How does an antibody hold on to a surface crowded with carboxylates? Acidic side chains are costly to take out of water, so each one that gets buried needs a hydrogen-bond donor or a positive charge in return. That is the problem posed by our target, a DUF6894 domain-containing protein from Afipia, where aspartates and glutamates surround a few nonpolar groups along a helix and its neighbouring loop and strands. Every structure and binding effect here comes from computation, not experiment.

Here is the target: MRFHFNLADGKSVADKGNQDLDDAVQASEVAEEMAGRLLRERPSLAQKGYAIVVNDEEGAEVYRAKLSGRA

And here is the starting antibody Fv: VH: EVQLVESGGSVVQPGRALRLSCAASGITISSSRMYWVRQAPGKGLEWLGVIYSTDGTTYYADSVKGRFTISRDNSKNTLYLQMNSLRIEDTAVYYCAKGPYGSSSSDKSDDVWGQGTTVTVSS VL: QSVLTQPRSVSGSPGQSVTISCTGTSSDVRLLIFVSWYQQHPGKAPKFMIYDVSKRASGVPDRFSGSKSGNTASLIISGLQAEDEADYYCSSEIPFKGSVFGGGTQLTVL

Computed backbone of the complex, before any changes:
């Protein structure tokens, strides 16, 4: 199943690629790992409304991992 | 026809080990996220663990973590549950299951449960 | 101890609607993102009914529906029939931690 990952803040969207995964549960784990890695690299993104947004092939949002400074 | 058949359940003493098998037909086990679930007599369902099809990642319930291991043999289309250090509270019917979330089937809404195999741990 | 709490039993008459609740007991906000519901008749393996909170499994009648509000997921069964008398379990897939079942709810159709 293919999922699309984007970094979004409500104003802009940055493409973070896509992956073939088992389901939305596995995709949620990938999104949380992406968010955690990005926060470690750029702590200034914390609590500014950024999230890793996961969409399925039909464009539906299935998960959102907030860059909140904690998991 | 999709079918899961558990085997290997028996009566064993506490502290012993036992391996359960789940033979699949009509599906390819390496293309589906697979579960083990148990039900003690008169009790509810208890999820035990999962193995992912894409990368073989596993997760386990706290009650069995460190004692139970899920594996598979793709050449035999068979899922395994290795149970070590068995306890009286491990007495249950053990089911393998294919959840509705898989990557290889066009029918993603089907789930399949085996009929179960009984493990009794008593001294 | 399950982190998902269900009522022990519910009842309804044929043709009525019932709601079975599934309430998270943990502060983990991810507990009710991926919710499924299972039906189990005596002596049978469980049957998958609802996934992803509200999506019906193949062959499940549309009188079965699922929803979530706050920290509670709900299975709604409308137009109750005698064969709906069974045990019902909610479950949740929790990222990085696997899955958990609720304690189960016995539905009686009177």

Numbering runs sequentially along each chain, without an antibody scheme. Residues marked heavy-chain or light-chain are the binder's, and their partners are the target's. Each candidate is built on the baseline, the best design so far.

We begin with heavy-chain T54D/G102D. In CDR-H2, Thr54 rests against the target's Leu21 and Asp22 and hydrogen-bonds to Asp22 and Gln26, while Gly102 in CDR-H3 grazes Asp22. Applied to this binder, the pair yields a far looser predicted complex. No reliable pose emerges, so we can only suspect repulsion between Asp22 and the added acids.

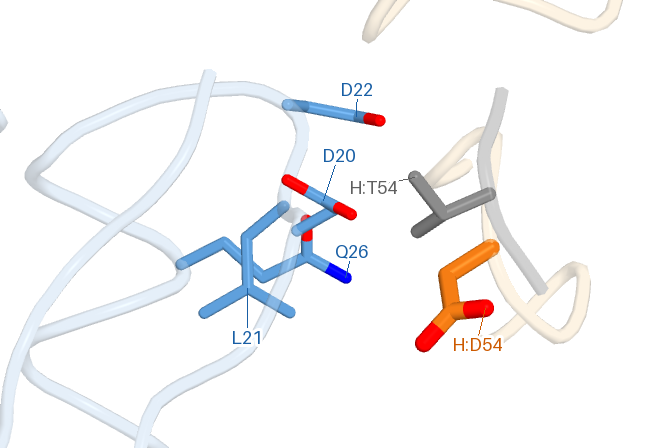
Heavy-chain T54D near target Leu21, Asp22 and Gln26, with the old side chain gray, the new one orange and target residues blue. In every panel, a dashed line is a polar contact in that particular model; the text goes by what most predictions agree on, which may be fewer bonds.

Now take heavy-chain Y52R/T54S. Tyr52, also in CDR-H2, lies against the target's Gln26 and Glu29 and hydrogen-bonds to the latter; Thr54 we have just met. Following these mutations, the binder is predicted to hold about as tightly as the baseline, which stays. Arg52 forms a salt bridge with Glu29, and Ser54 hydrogen-bonds to Asp22 but gives up Leu21 and Gln26. The gains and losses seem to cancel.

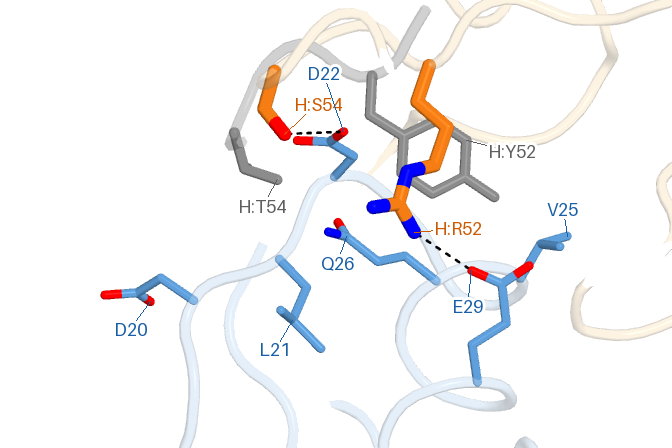
Heavy-chain Y52R/T54S beside target Asp22, Gln26 and Glu29.

Heavy-chain Y52F removes that tyrosine's hydroxyl, and comes with light-chain E93Q, where CDR-L3 touches the target's Val25. The resulting complex is likely looser than the baseline's. Gln93 still meets Val25, but Phe52 loses Glu29, which suggests that a donor is useful here.

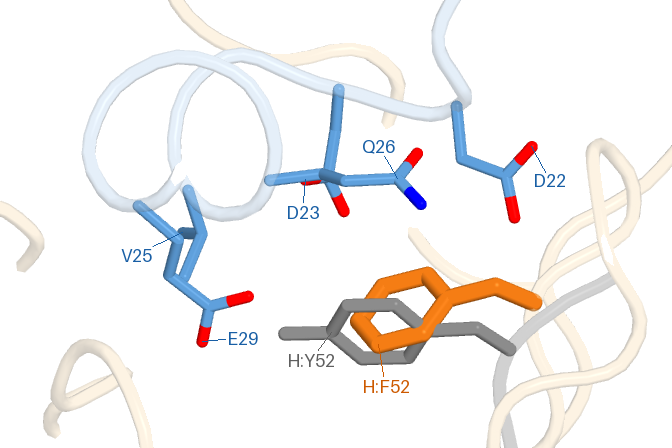
Heavy-chain Y52F with target Asp22, Gln26 and Glu29.

Next come heavy-chain S106R and light-chain I33R. Ser106 in CDR-H3 has no lasting contact, and Ile33 in CDR-L1 leans on the target's Tyr63. Together they yield a tighter predicted binder, our new baseline. Arg33 keeps Tyr63 and adds a hydrogen bond to the backbone of Val62. Arg106 finds no steady partner, though both positive charges may suit so acidic a target.

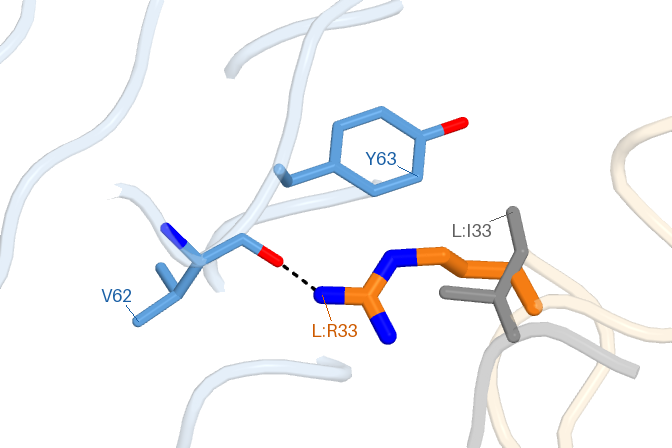
Light-chain I33R beside target Val62 and Tyr63.

Heavy-chain Y52N/D55Y/Y59N rearranges CDR-H2, where both tyrosines hydrogen-bond to the target's Glu29 and Asp55 brushes Gln26. With these changes, the binder is expected to bind less tightly. The pose shifts: Tyr55 reaches Glu29 and Glu33, but Asn52 keeps only packing against Glu29 and Asn59 lets go. Asparagine is probably too short to replace these tyrosines.

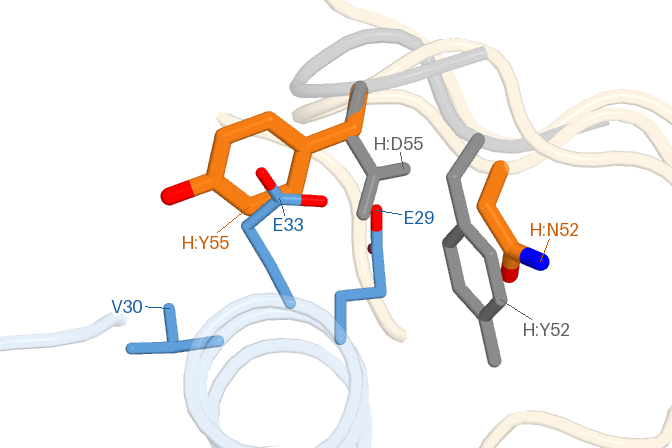
Heavy-chain Y52N/D55Y near target Glu29, Val30 and Glu33, with the old binder laid onto the new pose.

Consider heavy-chain T54Y with light-chain F34L. Thr54 contacts the target's Leu21 and Gln26, while Phe34 in CDR-L1 covers Ala24, Val25, Ser28 and Tyr63. The modelled complex is far looser. Tyr54 actually gains contacts, including the backbone of Met1, but Leu34 only skims Val25. Losing the ring's broad nonpolar footprint is the likelier cause.

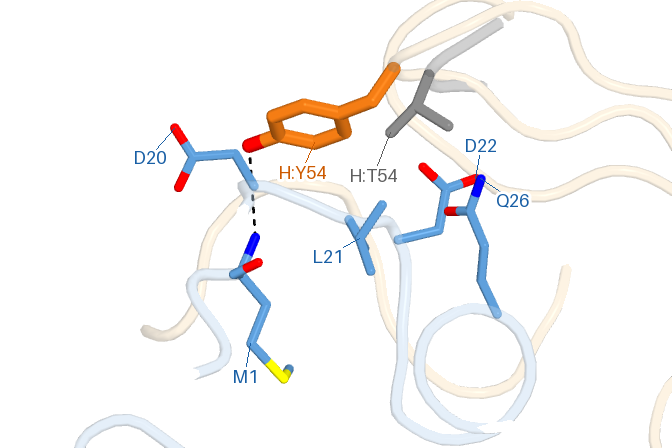
Heavy-chain T54Y among target Met1, Asp20, Leu21 and Asp22.

We turn to heavy-chain R33K/T58K with light-chain E93S. Heavy-chain Arg33, in CDR-H1, salt-bridges the target's Asp23 and touches Asp22 and Val25; Thr58 has no regular partner, and Glu93 meets Val25. This set yields a tighter predicted binder and becomes the baseline. Lys33 preserves the salt bridge, Ser93 still meets Val25, and Lys58 stays clear of the target. The contacts explain little, although a more positive net charge may help.

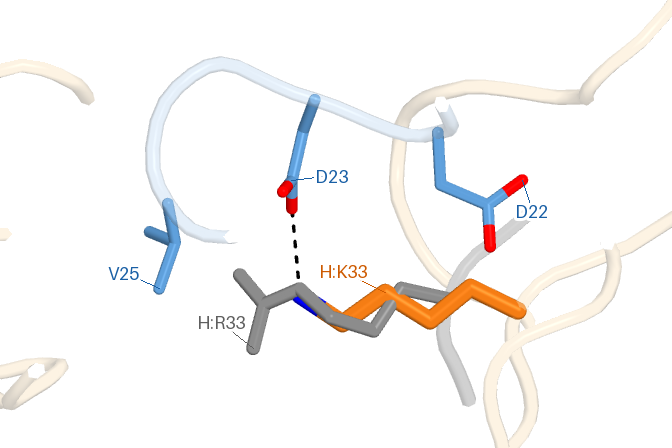
Heavy-chain R33K with target Asp22, Asp23 and Val25.

In heavy-chain S53N/T54I/Y101E, Ser53 starts out hydrogen-bonded to the target's Asp22, Thr54 contacts Leu21 and Gln26, and Tyr101 in CDR-H3 lies on Met1 and Asp23. Following these mutations, predicted binding is about the same, so the baseline stands. Asn53 keeps only the backbone hydrogen bond and Glu101 makes little contact, but Ile54 settles against Leu21 and Asp22, perhaps compensating.

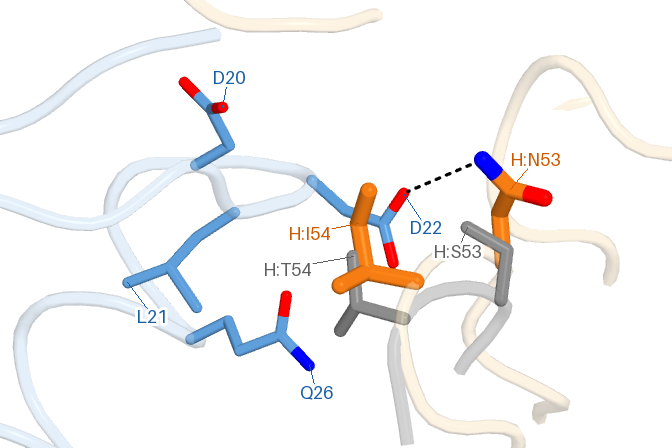
Heavy-chain S53N/T54I near target Leu21, Asp22 and Gln26.

Heavy-chain G102Y/S103R changes two residues that graze the target's Met1, and light-chain F34Q replaces the ring over Ala24, Val25, Ser28 and Tyr63. This complex is likely far looser. Neither larger heavy-chain residue gains a firm contact, and Gln34 hardly reaches Ala24 and Val25. A flexible amide seems a poor cover for that patch.

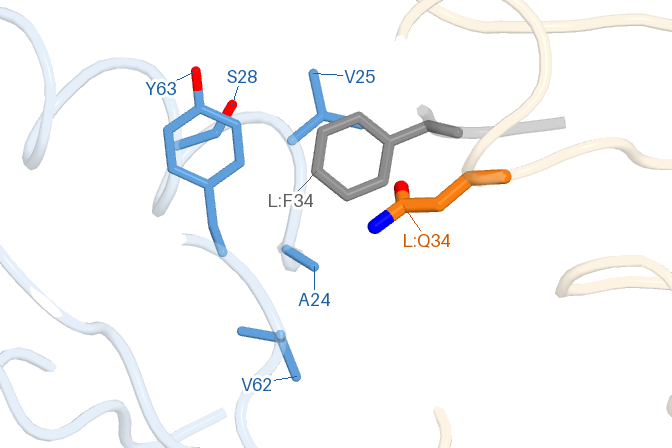
Light-chain F34Q facing target Ala24, Val25, Ser28 and Tyr63.

Now combine heavy-chain Y52F/Y59W with light-chain F34S. Both tyrosines touch the target's Glu29, Tyr59 with a hydrogen bond, and Phe34 covers its usual patch. The combination yields a far looser predicted binder, with no dependable pose. Two hydroxyls and an aromatic anchor vanish at once, so we cannot divide the blame.

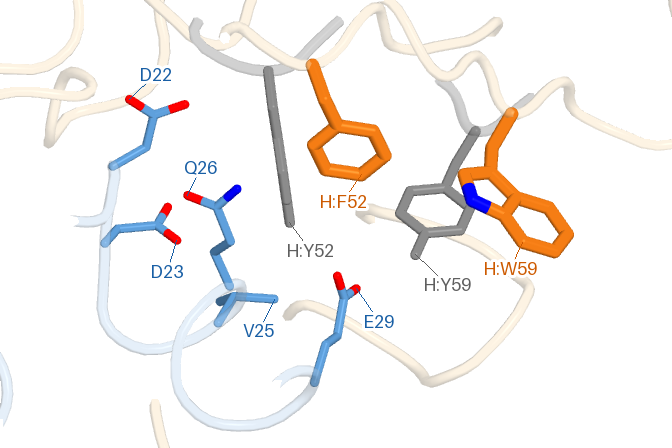
Heavy-chain Y52F/Y59W near target Gln26 and Glu29, with the variant laid onto the earlier design's pose.

Heavy-chain S32A alters a CDR-H1 residue with no steady contact, and light-chain S93G trims one touching the target's Val25. Afterwards the binder is expected to hold about as tightly as the baseline, which we keep. Ala32 remains unengaged and Gly93 almost leaves Val25, so that contact probably contributes little.

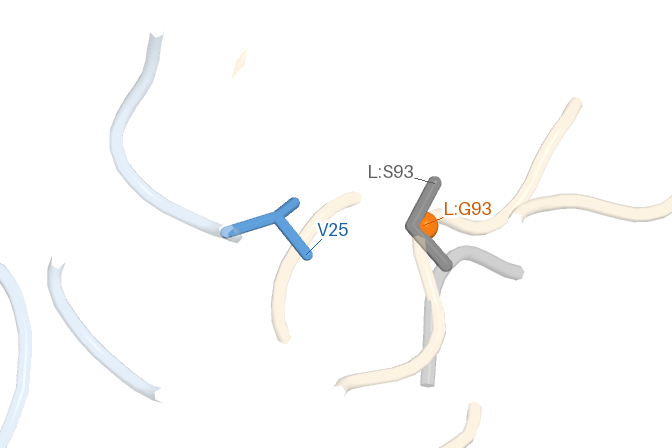
Light-chain S93G beside target Val25.

Next is heavy-chain Y101K with light-chain P95R. Tyr101 lies on the target's Met1 and Asp23, and Pro95 in CDR-L3 skims Ser28, Glu29 and Tyr63. The complex is predicted to be far looser. Yet Arg95 salt-bridges Glu32 and hydrogen-bonds to Tyr63, while Lys101 all but loses contact. Giving up proline's rigidity may cost something, but the contacts alone do not explain so large a drop.

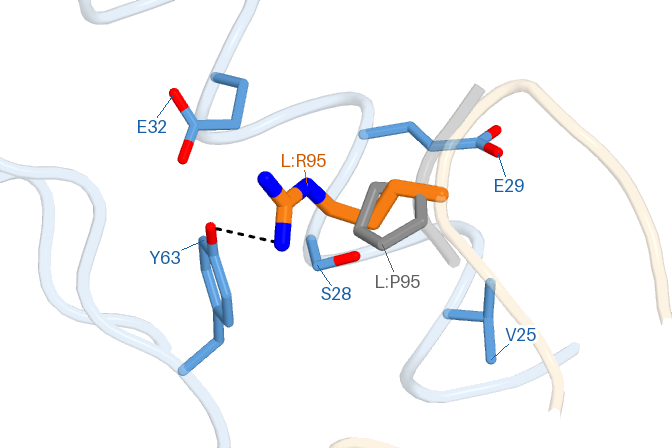
Light-chain P95R among target Ser28, Glu29, Glu32 and Tyr63.

Heavy-chain Y52F/Y101D with light-chain F34V changes three aromatics, which sit respectively on the target's Gln26 and Glu29, on Met1 and Asp23, and on the patch around Val25. This yields a far looser predicted binder, without a trustworthy pose. Valine is plausibly too small for that patch, though the other mutations may contribute.

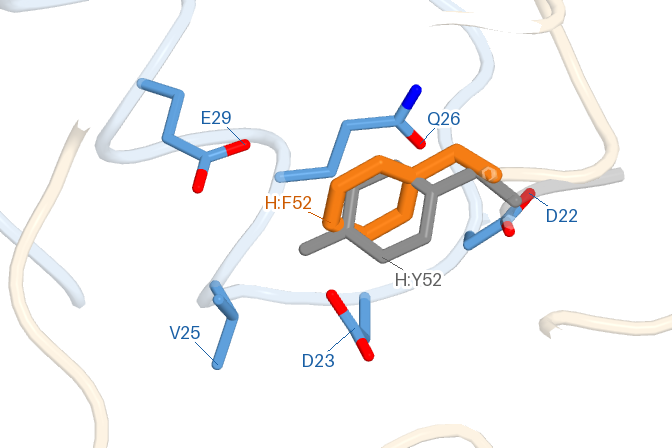
Heavy-chain Y52F near target Asp23, Gln26 and Glu29.

Light-chain F34I/P95H alters Phe34 and the lightly engaged Pro95, both near the target's Ser28 and Tyr63. Following the pair, the binder is expected to bind far less tightly, and no convincing pose appears. Isoleucine is hydrophobic, so the ring's flat shape may matter too, although the lost proline clouds that inference.

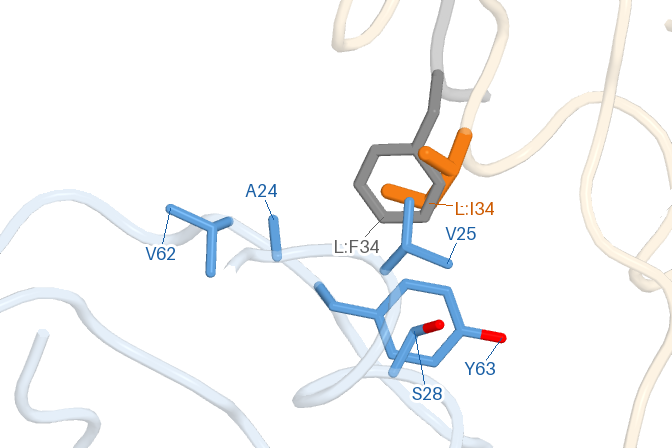
Light-chain F34I facing target Ala24, Val25, Ser28 and Tyr63.

With heavy-chain S53D/D55N/S103W, we replace a serine hydrogen-bonded to the target's Asp22 and two residues that brush Gln26 and Met1, respectively. The complex is likely looser than the baseline's. Asn55 gains a hydrogen bond to Gln26 and Trp103 finds no partner. Asp53 keeps its backbone bond but sets a carboxylate beside Asp22, a probable source of repulsion.

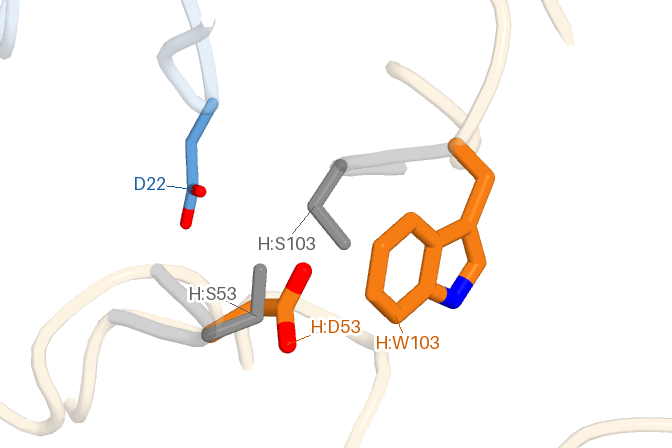
Heavy-chain S53D/S103W with target Asp22.

Now try heavy-chain T54E/G102D. Thr54 contacts the target's Leu21 and Gln26, and Gly102 grazes Met1 and Asp22. The pair yields a tighter predicted binder and becomes the baseline. Neither new acid touches the target steadily, but heavy-chain Tyr52 now lies against Asp22 and Asp23 and hydrogen-bonds to Asp23. The benefit may be indirect. Compared with T54D/G102D, both the side-chain length and the background differ, and either might let these acids avoid Asp22.

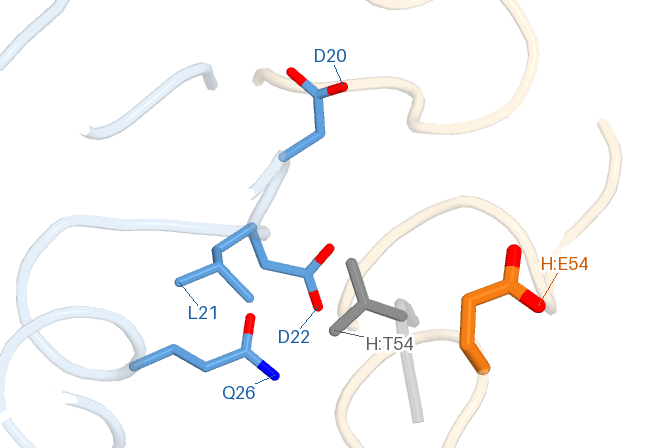
Heavy-chain T54E near target Leu21, Asp22 and Gln26.

Heavy-chain G99E and light-chain S99M change two CDR3 residues with no lasting target contact. Following them, predicted binding is far weaker. Met99 stays unengaged, while Glu99 comes close to the target's Asp23. The pose shifts and heavy-chain Tyr52 abandons Asp22 and Asp23 for Glu29, plausibly because the two acids repel.

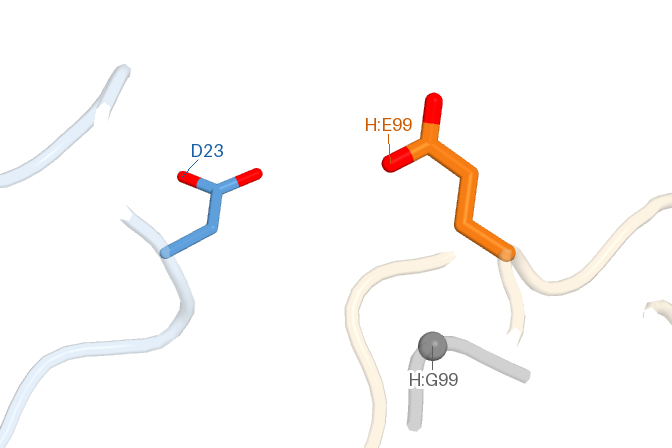
Heavy-chain G99E beside target Asp23.

The best design therefore carries heavy-chain R33K/T54E/T58K/G102D/S106R and light-chain I33R/E93S. It has a confidently modelled interface and is predicted to bind far more tightly than the start.

Its sequence is: VH: EVQLVESGGSVVQPGRALRLSCAASGITISSSKMYWVRQAPGKGLEWLGVIYSEDGTKYYADSVKGRFTISRDNSKNTLYLQMNSLRIEDTAVYYCAKGPYDSSSRDKSDDVWGQGTTVTVSS VL: QSVLTQPRSVSGSPGQSVTISCTGTSSDVRLLRFVSWYQQHPGKAPKFMIYDVSKRASGVPDRFSGSKSGNTASLIISGLQAEDEADYYCSSSIPFKGSVFGGGTQLTVL

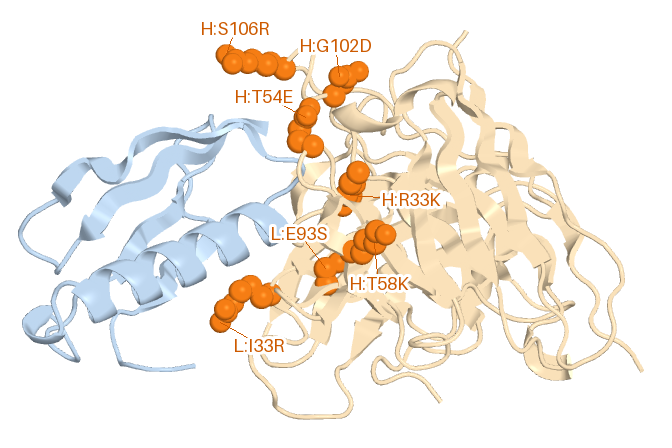
The final complex, target pale blue and binder pale orange, with side chains that differ from the start as orange spheres.

So what does this target want? The predictions favor aromatic cover for its nonpolar groups. Light-chain Phe34 spans Ala24, Val25, Ser28 and Tyr63, and every candidate replacing it fares far worse, though always alongside other mutations. Heavy-chain Tyr101 lies on Met1 and Leu21. Light-chain Phe96 rests along Glu29, Glu32 and Glu33, but is never varied.

Around the acids, the predictions favor donors and well-placed positive charges. Heavy-chain Lys33 and Tyr52 engage Asp23, Ser53 engages Asp22, and Tyr59 engages Glu29. In the final model, heavy-chain Arg106 also pairs with Asp20, despite the nearby target Arg2, and light-chain Lys55 pairs with Asp56. Light-chain Arg33 leans on Tyr63, and a small residue suffices at light-chain 93.

The predictions discourage stripping the CDR-H2 tyrosines of their hydroxyls, replacing light-chain Pro95, and crowding Asp22 or Asp23 with carboxylates from heavy-chain 53 or 99. They can accommodate added acids that stay clear of the target, and a new salt bridge is no guarantee of tighter predicted binding.